# Designing a minibinder for a DUF7723 domain-containing protein

The target is a DUF7723 domain-containing protein from Fibrobacteraceae.

Target sequence: MSEQQLNEIADKADMIIANYSFTVTDNGDVKILYLSNPEQACVLNKDGDMIKSSMCDAQLALVQAYYLKNKDLIGND

Starting binder sequence: LEVTQIGDNEFIIEAVDADDPSLPVTYRVRVDEKGKPKIYVSGGGYSASEEVAKEIKKLSRKIARKKKKAAKELQ

Modelled complex:
């Protein structure tokens, strides 16, 4: 993935925490990409449940916690 | 919490973690042309309080009203 593609993802993200980008889709699902290593990604539903993931269990648990603790900032209730 | 405006549509909110008040948390908020906030979270904690969420909504509404007023004056 090119640096230009990463910059576009970061610019379009609704929230960035610890270099994880969070982008809310139209149906309320959340795409999460680790900007330091973008092969590490996941999709959560609006409640924070994993839909799909290329992250290890520990990393997935971390980003689920980040999302749930901060989802009110982006209005994804 | 402490709010500093750093640009026409950009703000810094300095607060503390909702779960551990000894941990400072900084939110850099940029409001886009549609009034939607873009948030960068940094610091020692990552739990947002309701107070911070309300402040971000307040700032977003303020910017959206300002942009709407400016657009009306150009007509």
């Amino acid at each position: 993935m090119s640096e230009q593609q990463l910059n576009e993802i970061a610019d379009k993200a609704d929230m960035i925490i610890a270099n994880y980008s969070f982008t809310v889709t139209d149906n309320g699902d959340v795409k999460i990409l680790y900007l330091s290593n973008p092969e590490q990604a996941c999709v959560l539903n609006k409640d924070g449940d994993m839909i799909k993931s290329s992250m290890c269990d520990a990393q997935l648990a971390l980003v689920q916690a980040y999302y749930l603790k901060n989802k009110d900032l982006i209005g994804n209730d | 919490l402490e709010v500093t405006q750093i640009g026409d549509n950009e703000f810094i909110i300095e607060a503390v973690d909702a779960d551990d008040p000894s941990l400072p948390v900084t939110y850099r908020v940029r409001v886009d042309e549609k009034g939607k906030p873009k948030i960068y979270v940094s610091g020692g904690g990552y739990s947002a309080s309701e107070e911070v969420a309300k402040e971000i909504k307040k700032l977003s509404r303020k910017i959206a009203r300002k942009k709407k007023k400016a657009a009306k004056e150009l007509q």

All structures and binding outcomes here are computed predictions, and none comes from an experiment.

## The binder's loop and helix

Q: Is mutating Ser47 to Asp in the binder's loop expected to enhance or reduce affinity?

A: It is expected to reduce affinity, so the starting design remains the reference, the best design so far on which each candidate is built. Both side chains rest against target Lys69, but Asp forms no salt bridge with it. Binder Ala48 loses its backbone hydrogen bond to target Asn70. Farther away, binder Lys38 trades its links to target Lys12 and Asp14 for hydrogen bonds to the backbone of target Ala10 and Asp11.

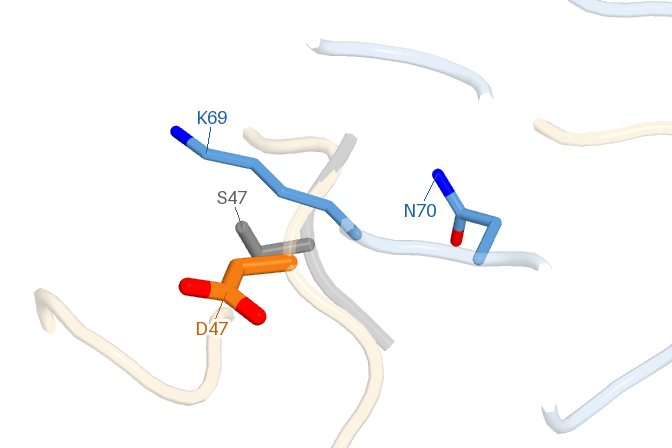
Binder Ser47 to Asp, with the old side chain in gray, the new one in orange, and target Lys69 and Asn70 in blue. Here and below, any dashes link polar atoms that lie close in one sampled model; the text goes by what most predictions agree on, which may be fewer bonds.

Q: How does predicted affinity change when Ala53 in the binder's helix is mutated to Met?

A: Predicted affinity falls, and the reference stays. Ala touches target Asp72, while the longer Met also reaches target Leu73. However, binder Ala48 loses its backbone hydrogen bond with target Lys69 and its packing against target Asn70, suggesting that the added bulk displaces the loop.

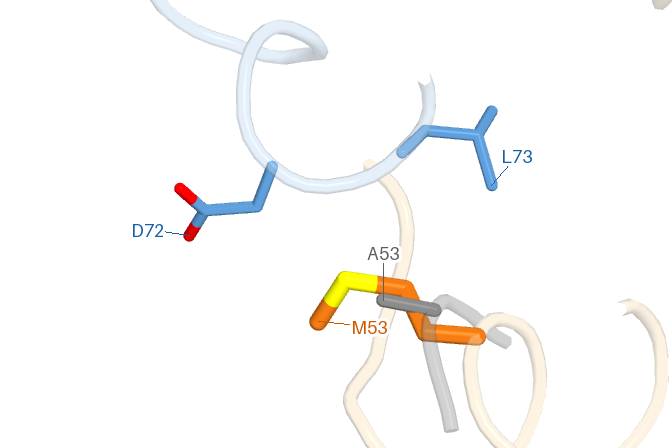
Binder Ala53 to Met, beside target Asp72 and Leu73.

## The paired strands and nearby hydrophobic contacts

Q: Mutating Val41 to Leu in the binder's fourth strand would impair recognition of the target. True?

A: True, recognition is predicted to be impaired, and Val stays. Either residue lies against target Met15 and Ile17 and pairs backbone to backbone with target Ile16. These unchanged contacts do not explain the result, though the preference of beta-branched Val for strands may contribute.

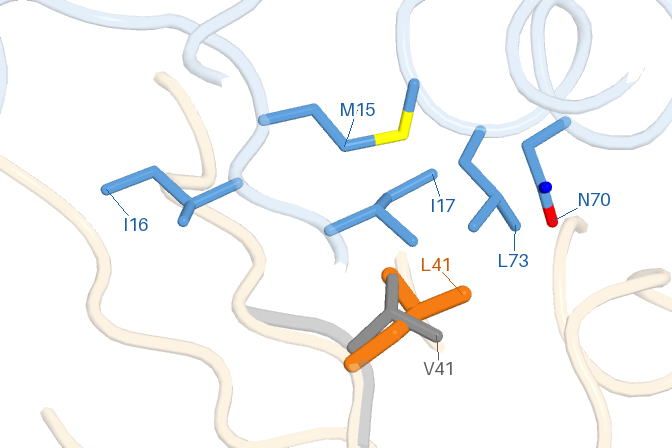
Binder Val41 to Leu, with target Met15, Ile16, Ile17, Asn70 and Leu73.

Q: If Ile56 in the binder's helix were mutated to Val, would binding suffer?

A: No, predicted binding would hold about steady, and the reference is unchanged. Ile sits against target Leu73, whereas Val, one carbon smaller, only grazes it. This hydrophobic contact therefore seems to contribute little.

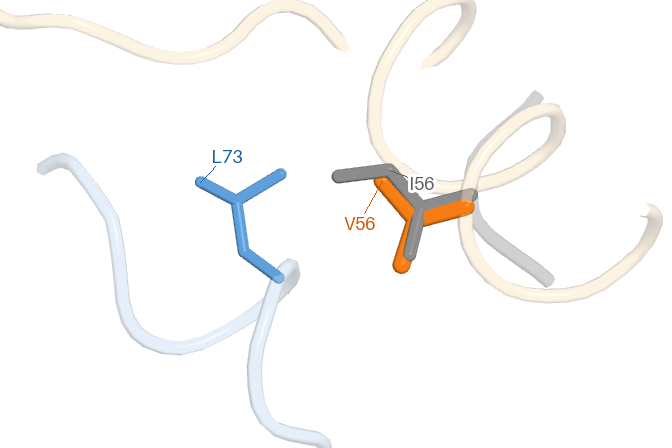
Binder Ile56 to Val, next to target Leu73.

Q: What happens to binding when the binder's fourth strand carries Lys38 to Arg?

A: Modelled binding stays roughly level, and Lys is retained. Lys forms a salt bridge with target Asp14 and a hydrogen bond to the backbone of target Lys12. Arg keeps the positive charge but simply leans on that lysine. Either the polar links are worth little, as is common near solvent, or the new packing makes up for them.

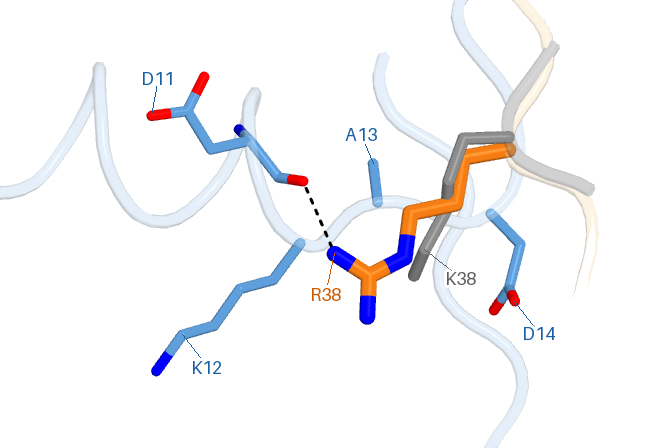
Binder Lys38 to Arg, with target Asp11, Lys12, Ala13 and Asp14.

Q: Is Tyr40 to Arg, on the same binder strand, expected to be affinity-enhancing or affinity-reducing?

A: It is expected to be enhancing, and this candidate becomes the reference. Arg lies against target Ile16 as Tyr does, presumably using the hydrocarbon part of its side chain. Elsewhere, binder Arg30 gains a hydrogen bond to the backbone of target Asp11, while binder Ile56 eases away from target Leu73. The benefit may come from the new bond, or from extra positive charge near a target stretch containing Asp11 and Asp14, although Arg40 itself forms no salt bridge.

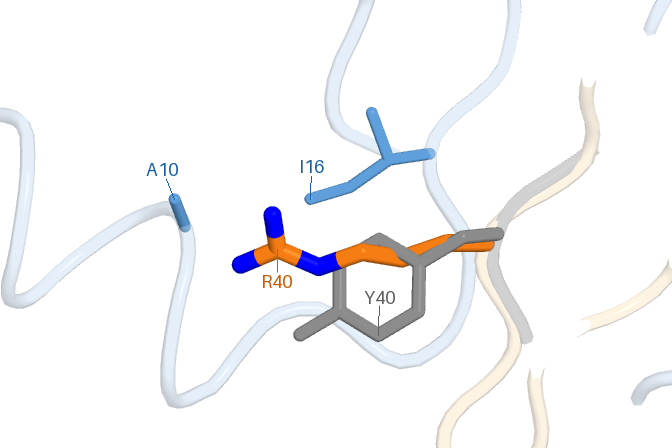
Binder Tyr40 to Arg, with target Ala10 and Ile16.

## Along the target's helical surface

Q: How does predicted affinity respond to Ala48 to Ile in the binder's loop?

A: It falls sharply, so the reference carrying Arg40 stands. Ala's backbone forms hydrogen bonds with target Asn70 and with the backbone of target Lys69. Ile preserves the packing against target Asn70 and Leu73 but loses those bonds. Binder Ile56 regains contact with target Leu73, yet binder Tyr27 and Ala53 part from target Leu73 and Asp72, respectively. The larger side chain probably holds the loop's backbone too far from its partners.

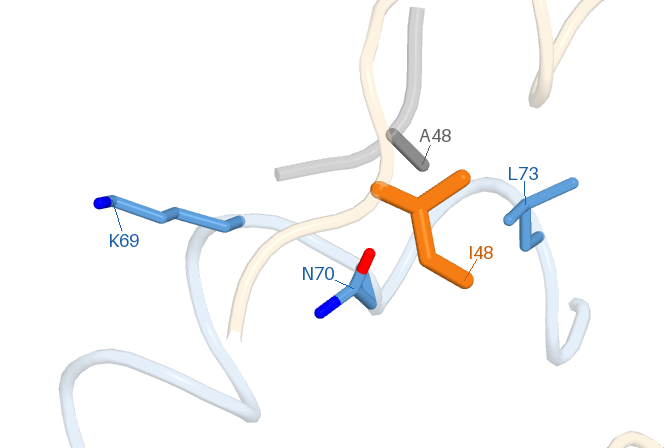
Binder Ala48 to Ile, with target Lys69, Asn70 and Leu73.

Q: With Arg40 now in the binder, Ser47 to Asp would impair recognition of the target. True?

A: True, predicted recognition is impaired here too, and the mutation is dropped. Asp touches target Lys69 just as Ser does, and this time no other contacts shift, so they offer no explanation. One possibility is that the carboxylate sheds some surrounding water without gaining a salt bridge in return.

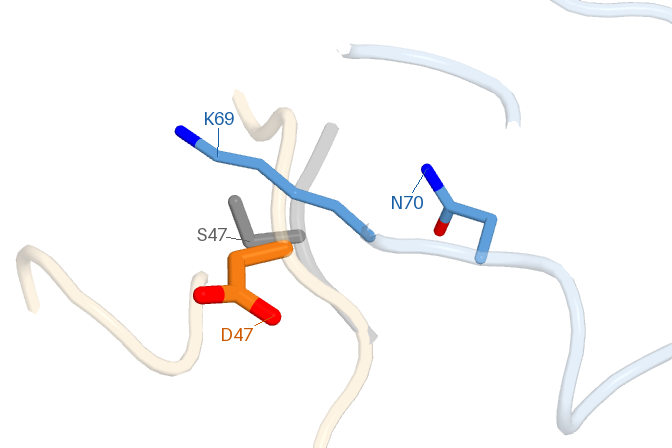
Binder Ser47 to Asp, near target Lys69 and Asn70.

Q: If Tyr46 in the binder's loop were mutated to Glu, would binding suffer?

A: No, it is predicted to stay about the same, and the reference keeps Tyr. Glu gives up Tyr's contact with target Ile17 but still touches target Tyr66 and retains the backbone hydrogen bond to target Asn70. It adds a salt bridge with target Lys69, while the one between binder Lys36 and target Asp14 disappears. The gains and losses may cancel.

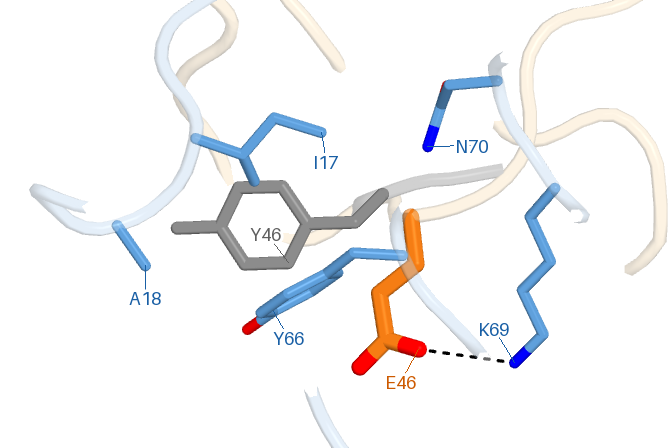
Binder Tyr46 to Glu, with target Ile17, Ala18, Tyr66, Lys69 and Asn70.

Q: What happens to binding when the binder's helix carries Ile56 to Leu?

A: Computed binding deteriorates, and Ile stays. In this reference Ile hardly reaches target Leu73, whereas Leu settles against it, so the contacts alone do not account for the decline. Since the smaller Val is tolerated in the starting design, the position may prefer the beta-branched shape that Val and Ile share.

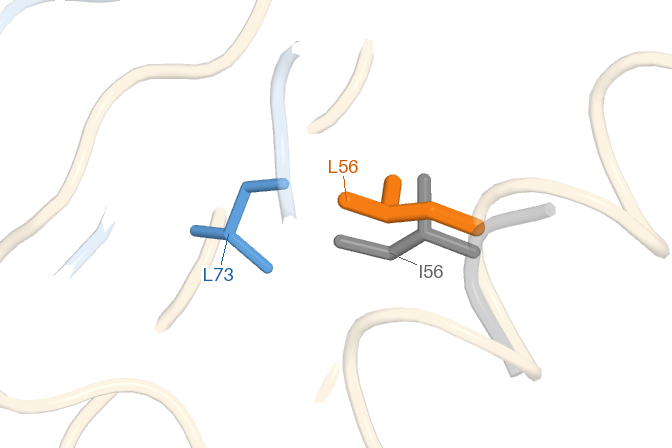
Binder Ile56 to Leu, beside target Leu73.

Q: Is Ala48 to Leu in the binder's loop expected to enhance or reduce affinity?

A: It is expected to reduce affinity greatly, and the reference stands. Like Ile, Leu keeps touching target Asn70 and Leu73 but forfeits Ala's backbone hydrogen bonds to target Lys69 and Asn70. Binder Ser47 also leaves target Lys69, and binder Ala53 leaves target Asp72. New contacts from binder Tyr46 to target Ala18 and binder Ile56 to target Leu73 do not compensate. With differently branched side chains faring alike, size is the likely problem.

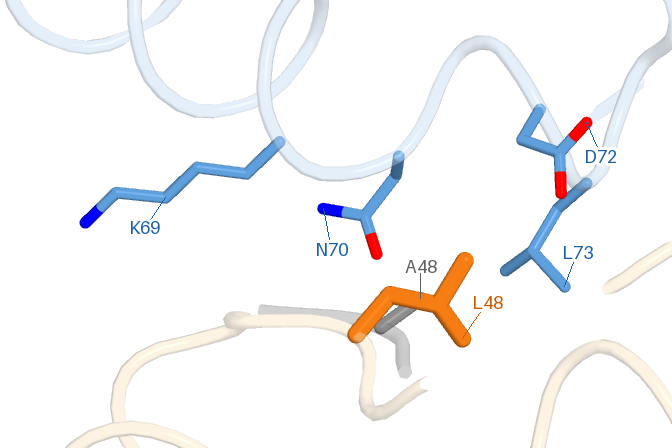
Binder Ala48 to Leu, with target Lys69, Asn70, Asp72 and Leu73.

Q: What change in predicted affinity results from Tyr46 to Ala in the binder?

A: Predicted affinity holds roughly steady, and the mutation is not carried forward. Ala no longer reaches target Ile17, and binder Ala48 loses its packing against target Asn70. Still, Ala46 touches target Tyr66 and keeps the backbone hydrogen bond to target Asn70. Together with the Glu candidate, this suggests that the aromatic ring is dispensable in this reference.

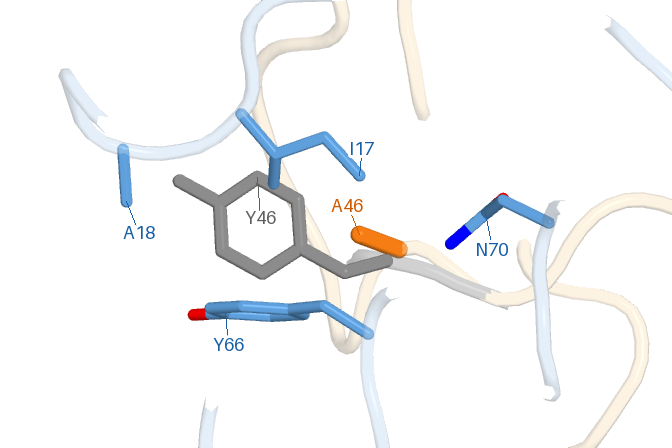
Binder Tyr46 to Ala, with target Ile17, Ala18, Tyr66 and Asn70.

Q: Ser47 to Ala in the binder's loop would impair recognition of the target. True?

A: Not true; recognition is predicted to improve, and the new reference carries both Arg40 and Ala47. Ala preserves Ser's contact with target Lys69, while neighboring binder Tyr46 shifts from target Ile17 to that same lysine. A methyl group may suit the hydrocarbon stem of lysine better than a polar group does, which would also fit both Asp results.

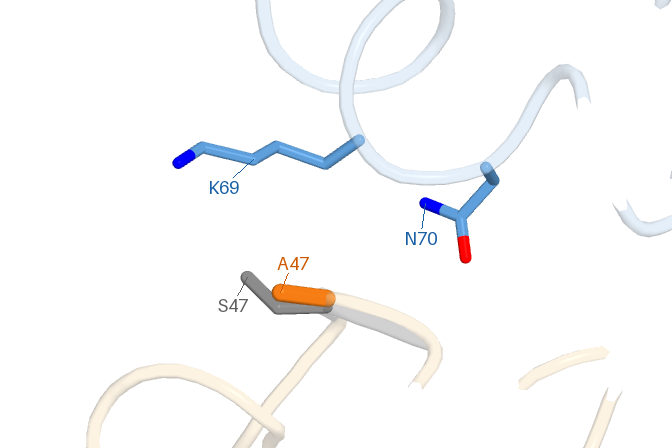
Binder Ser47 to Ala, near target Lys69 and Asn70.

Q: If binder Tyr46 were now mutated to Phe, would binding suffer?

A: Yes, predicted binding would suffer, so Tyr is kept. Lacking the hydroxyl, Phe still touches target Tyr66 and bonds through its backbone to target Asn70, but it loses contact with target Lys69. Binder Val41 also separates from target Met15. Because Glu and Ala are tolerated beside Ser47, the hydroxyl is unlikely to be a general requirement. It may matter for positioning a ring, or only once Ala47 is present.

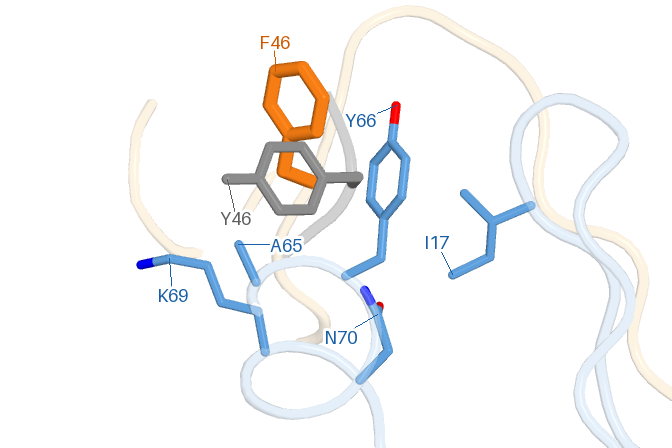
Binder Tyr46 to Phe, with target Ile17, Ala65, Tyr66, Lys69 and Asn70.

Q: What happens to binding when the binder carries Ala48 to Thr?

A: Modelled binding weakens, and Ala remains. Thr preserves the backbone hydrogen bonds to target Lys69 and Asn70 and the contact with target Leu73. It replaces packing against target Asn70 with a further hydrogen bond, while binder Val41 loses touch with target Met15. The surviving backbone bonds may explain why the penalty is milder than for Ile or Leu, but even this modest enlargement seems unwelcome.

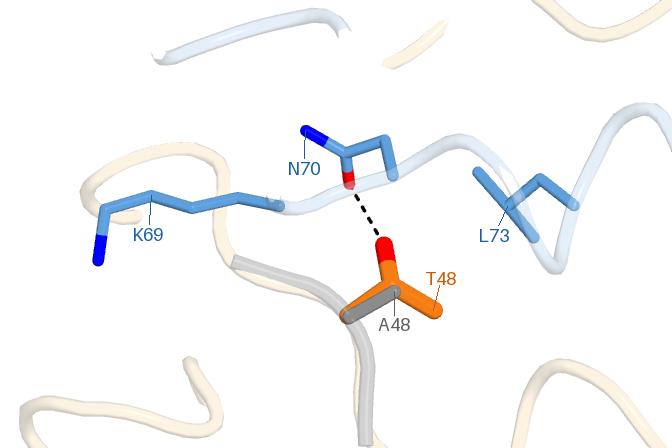
Binder Ala48 to Thr, with target Lys69, Asn70 and Leu73.

## Where the target's strand meets its helix

Q: Is Ile39 to His in the binder's fourth strand expected to be affinity-enhancing or affinity-reducing?

A: It is expected to be reducing, and the reference is unchanged. His keeps Ile's backbone pairing with target Asp14 and Ile16 and its contact with target Leu73, and also reaches target Met15. Binder Lys38 and Ile56 gain contacts with target Lys12 and Leu73, respectively. However, binder Ala48 loses its backbone hydrogen bond to target Asn70, and binder Ala53 leaves target Asp72. A polar ring probably fits this hydrophobic spot poorly and disturbs the adjoining interface.

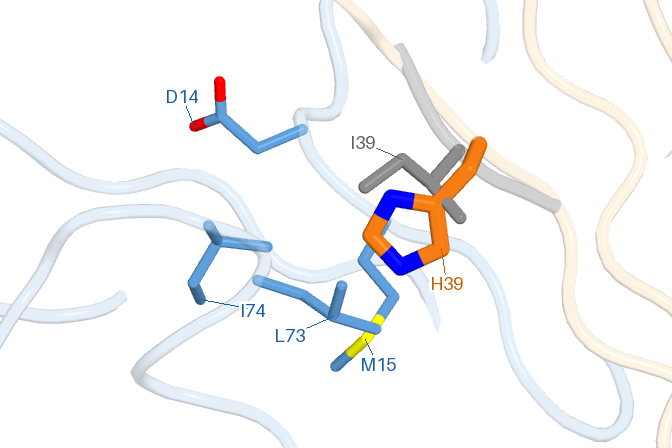
Binder Ile39 to His, with target Asp14, Met15, Leu73 and Ile74.

## The whole interface

The best design overall carries Tyr40 to Arg and Ser47 to Ala. It is predicted to bind far better than the starting design, and its interface is modelled with confidence.

Final binder sequence: LEVTQIGDNEFIIEAVDADDPSLPVTYRVRVDEKGKPKIRVSGGGYAASEEVAKEIKKLSRKIARKKKKAAKELQ

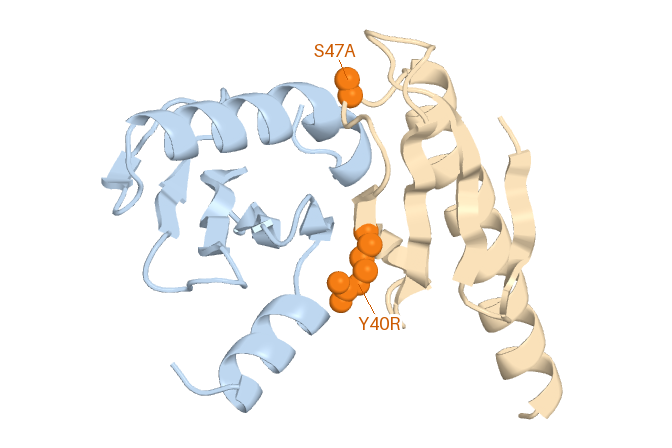
The final complex, with the target in pale blue, the binder in pale orange, and the side chains from Tyr40 to Arg and Ser47 to Ala as orange spheres.

The predictions favor a binder that pairs a strand with target Asp14 through Ile16 and lays a loop closely against target Lys69 and Asn70. On the binder's strand, they favor hydrophobic, beta-branched Ile39 and Val41, with Arg40 between them. In its loop, they favor small, nonpolar Ala47 and especially Ala48, which appears to let the backbone approach closely enough to form hydrogen bonds. Binder positions 38, 46 and 56 allow some variation, though Tyr46 is preferred to Phe beside Ala47.

The binder changes to avoid, by these predictions, are extra bulk at 48, Asp at 47, Met at 53, His at 39, and Leu at 41 or 56. Added side-chain contacts tend not to pay when they cost the loop its backbone hydrogen bonds to the target.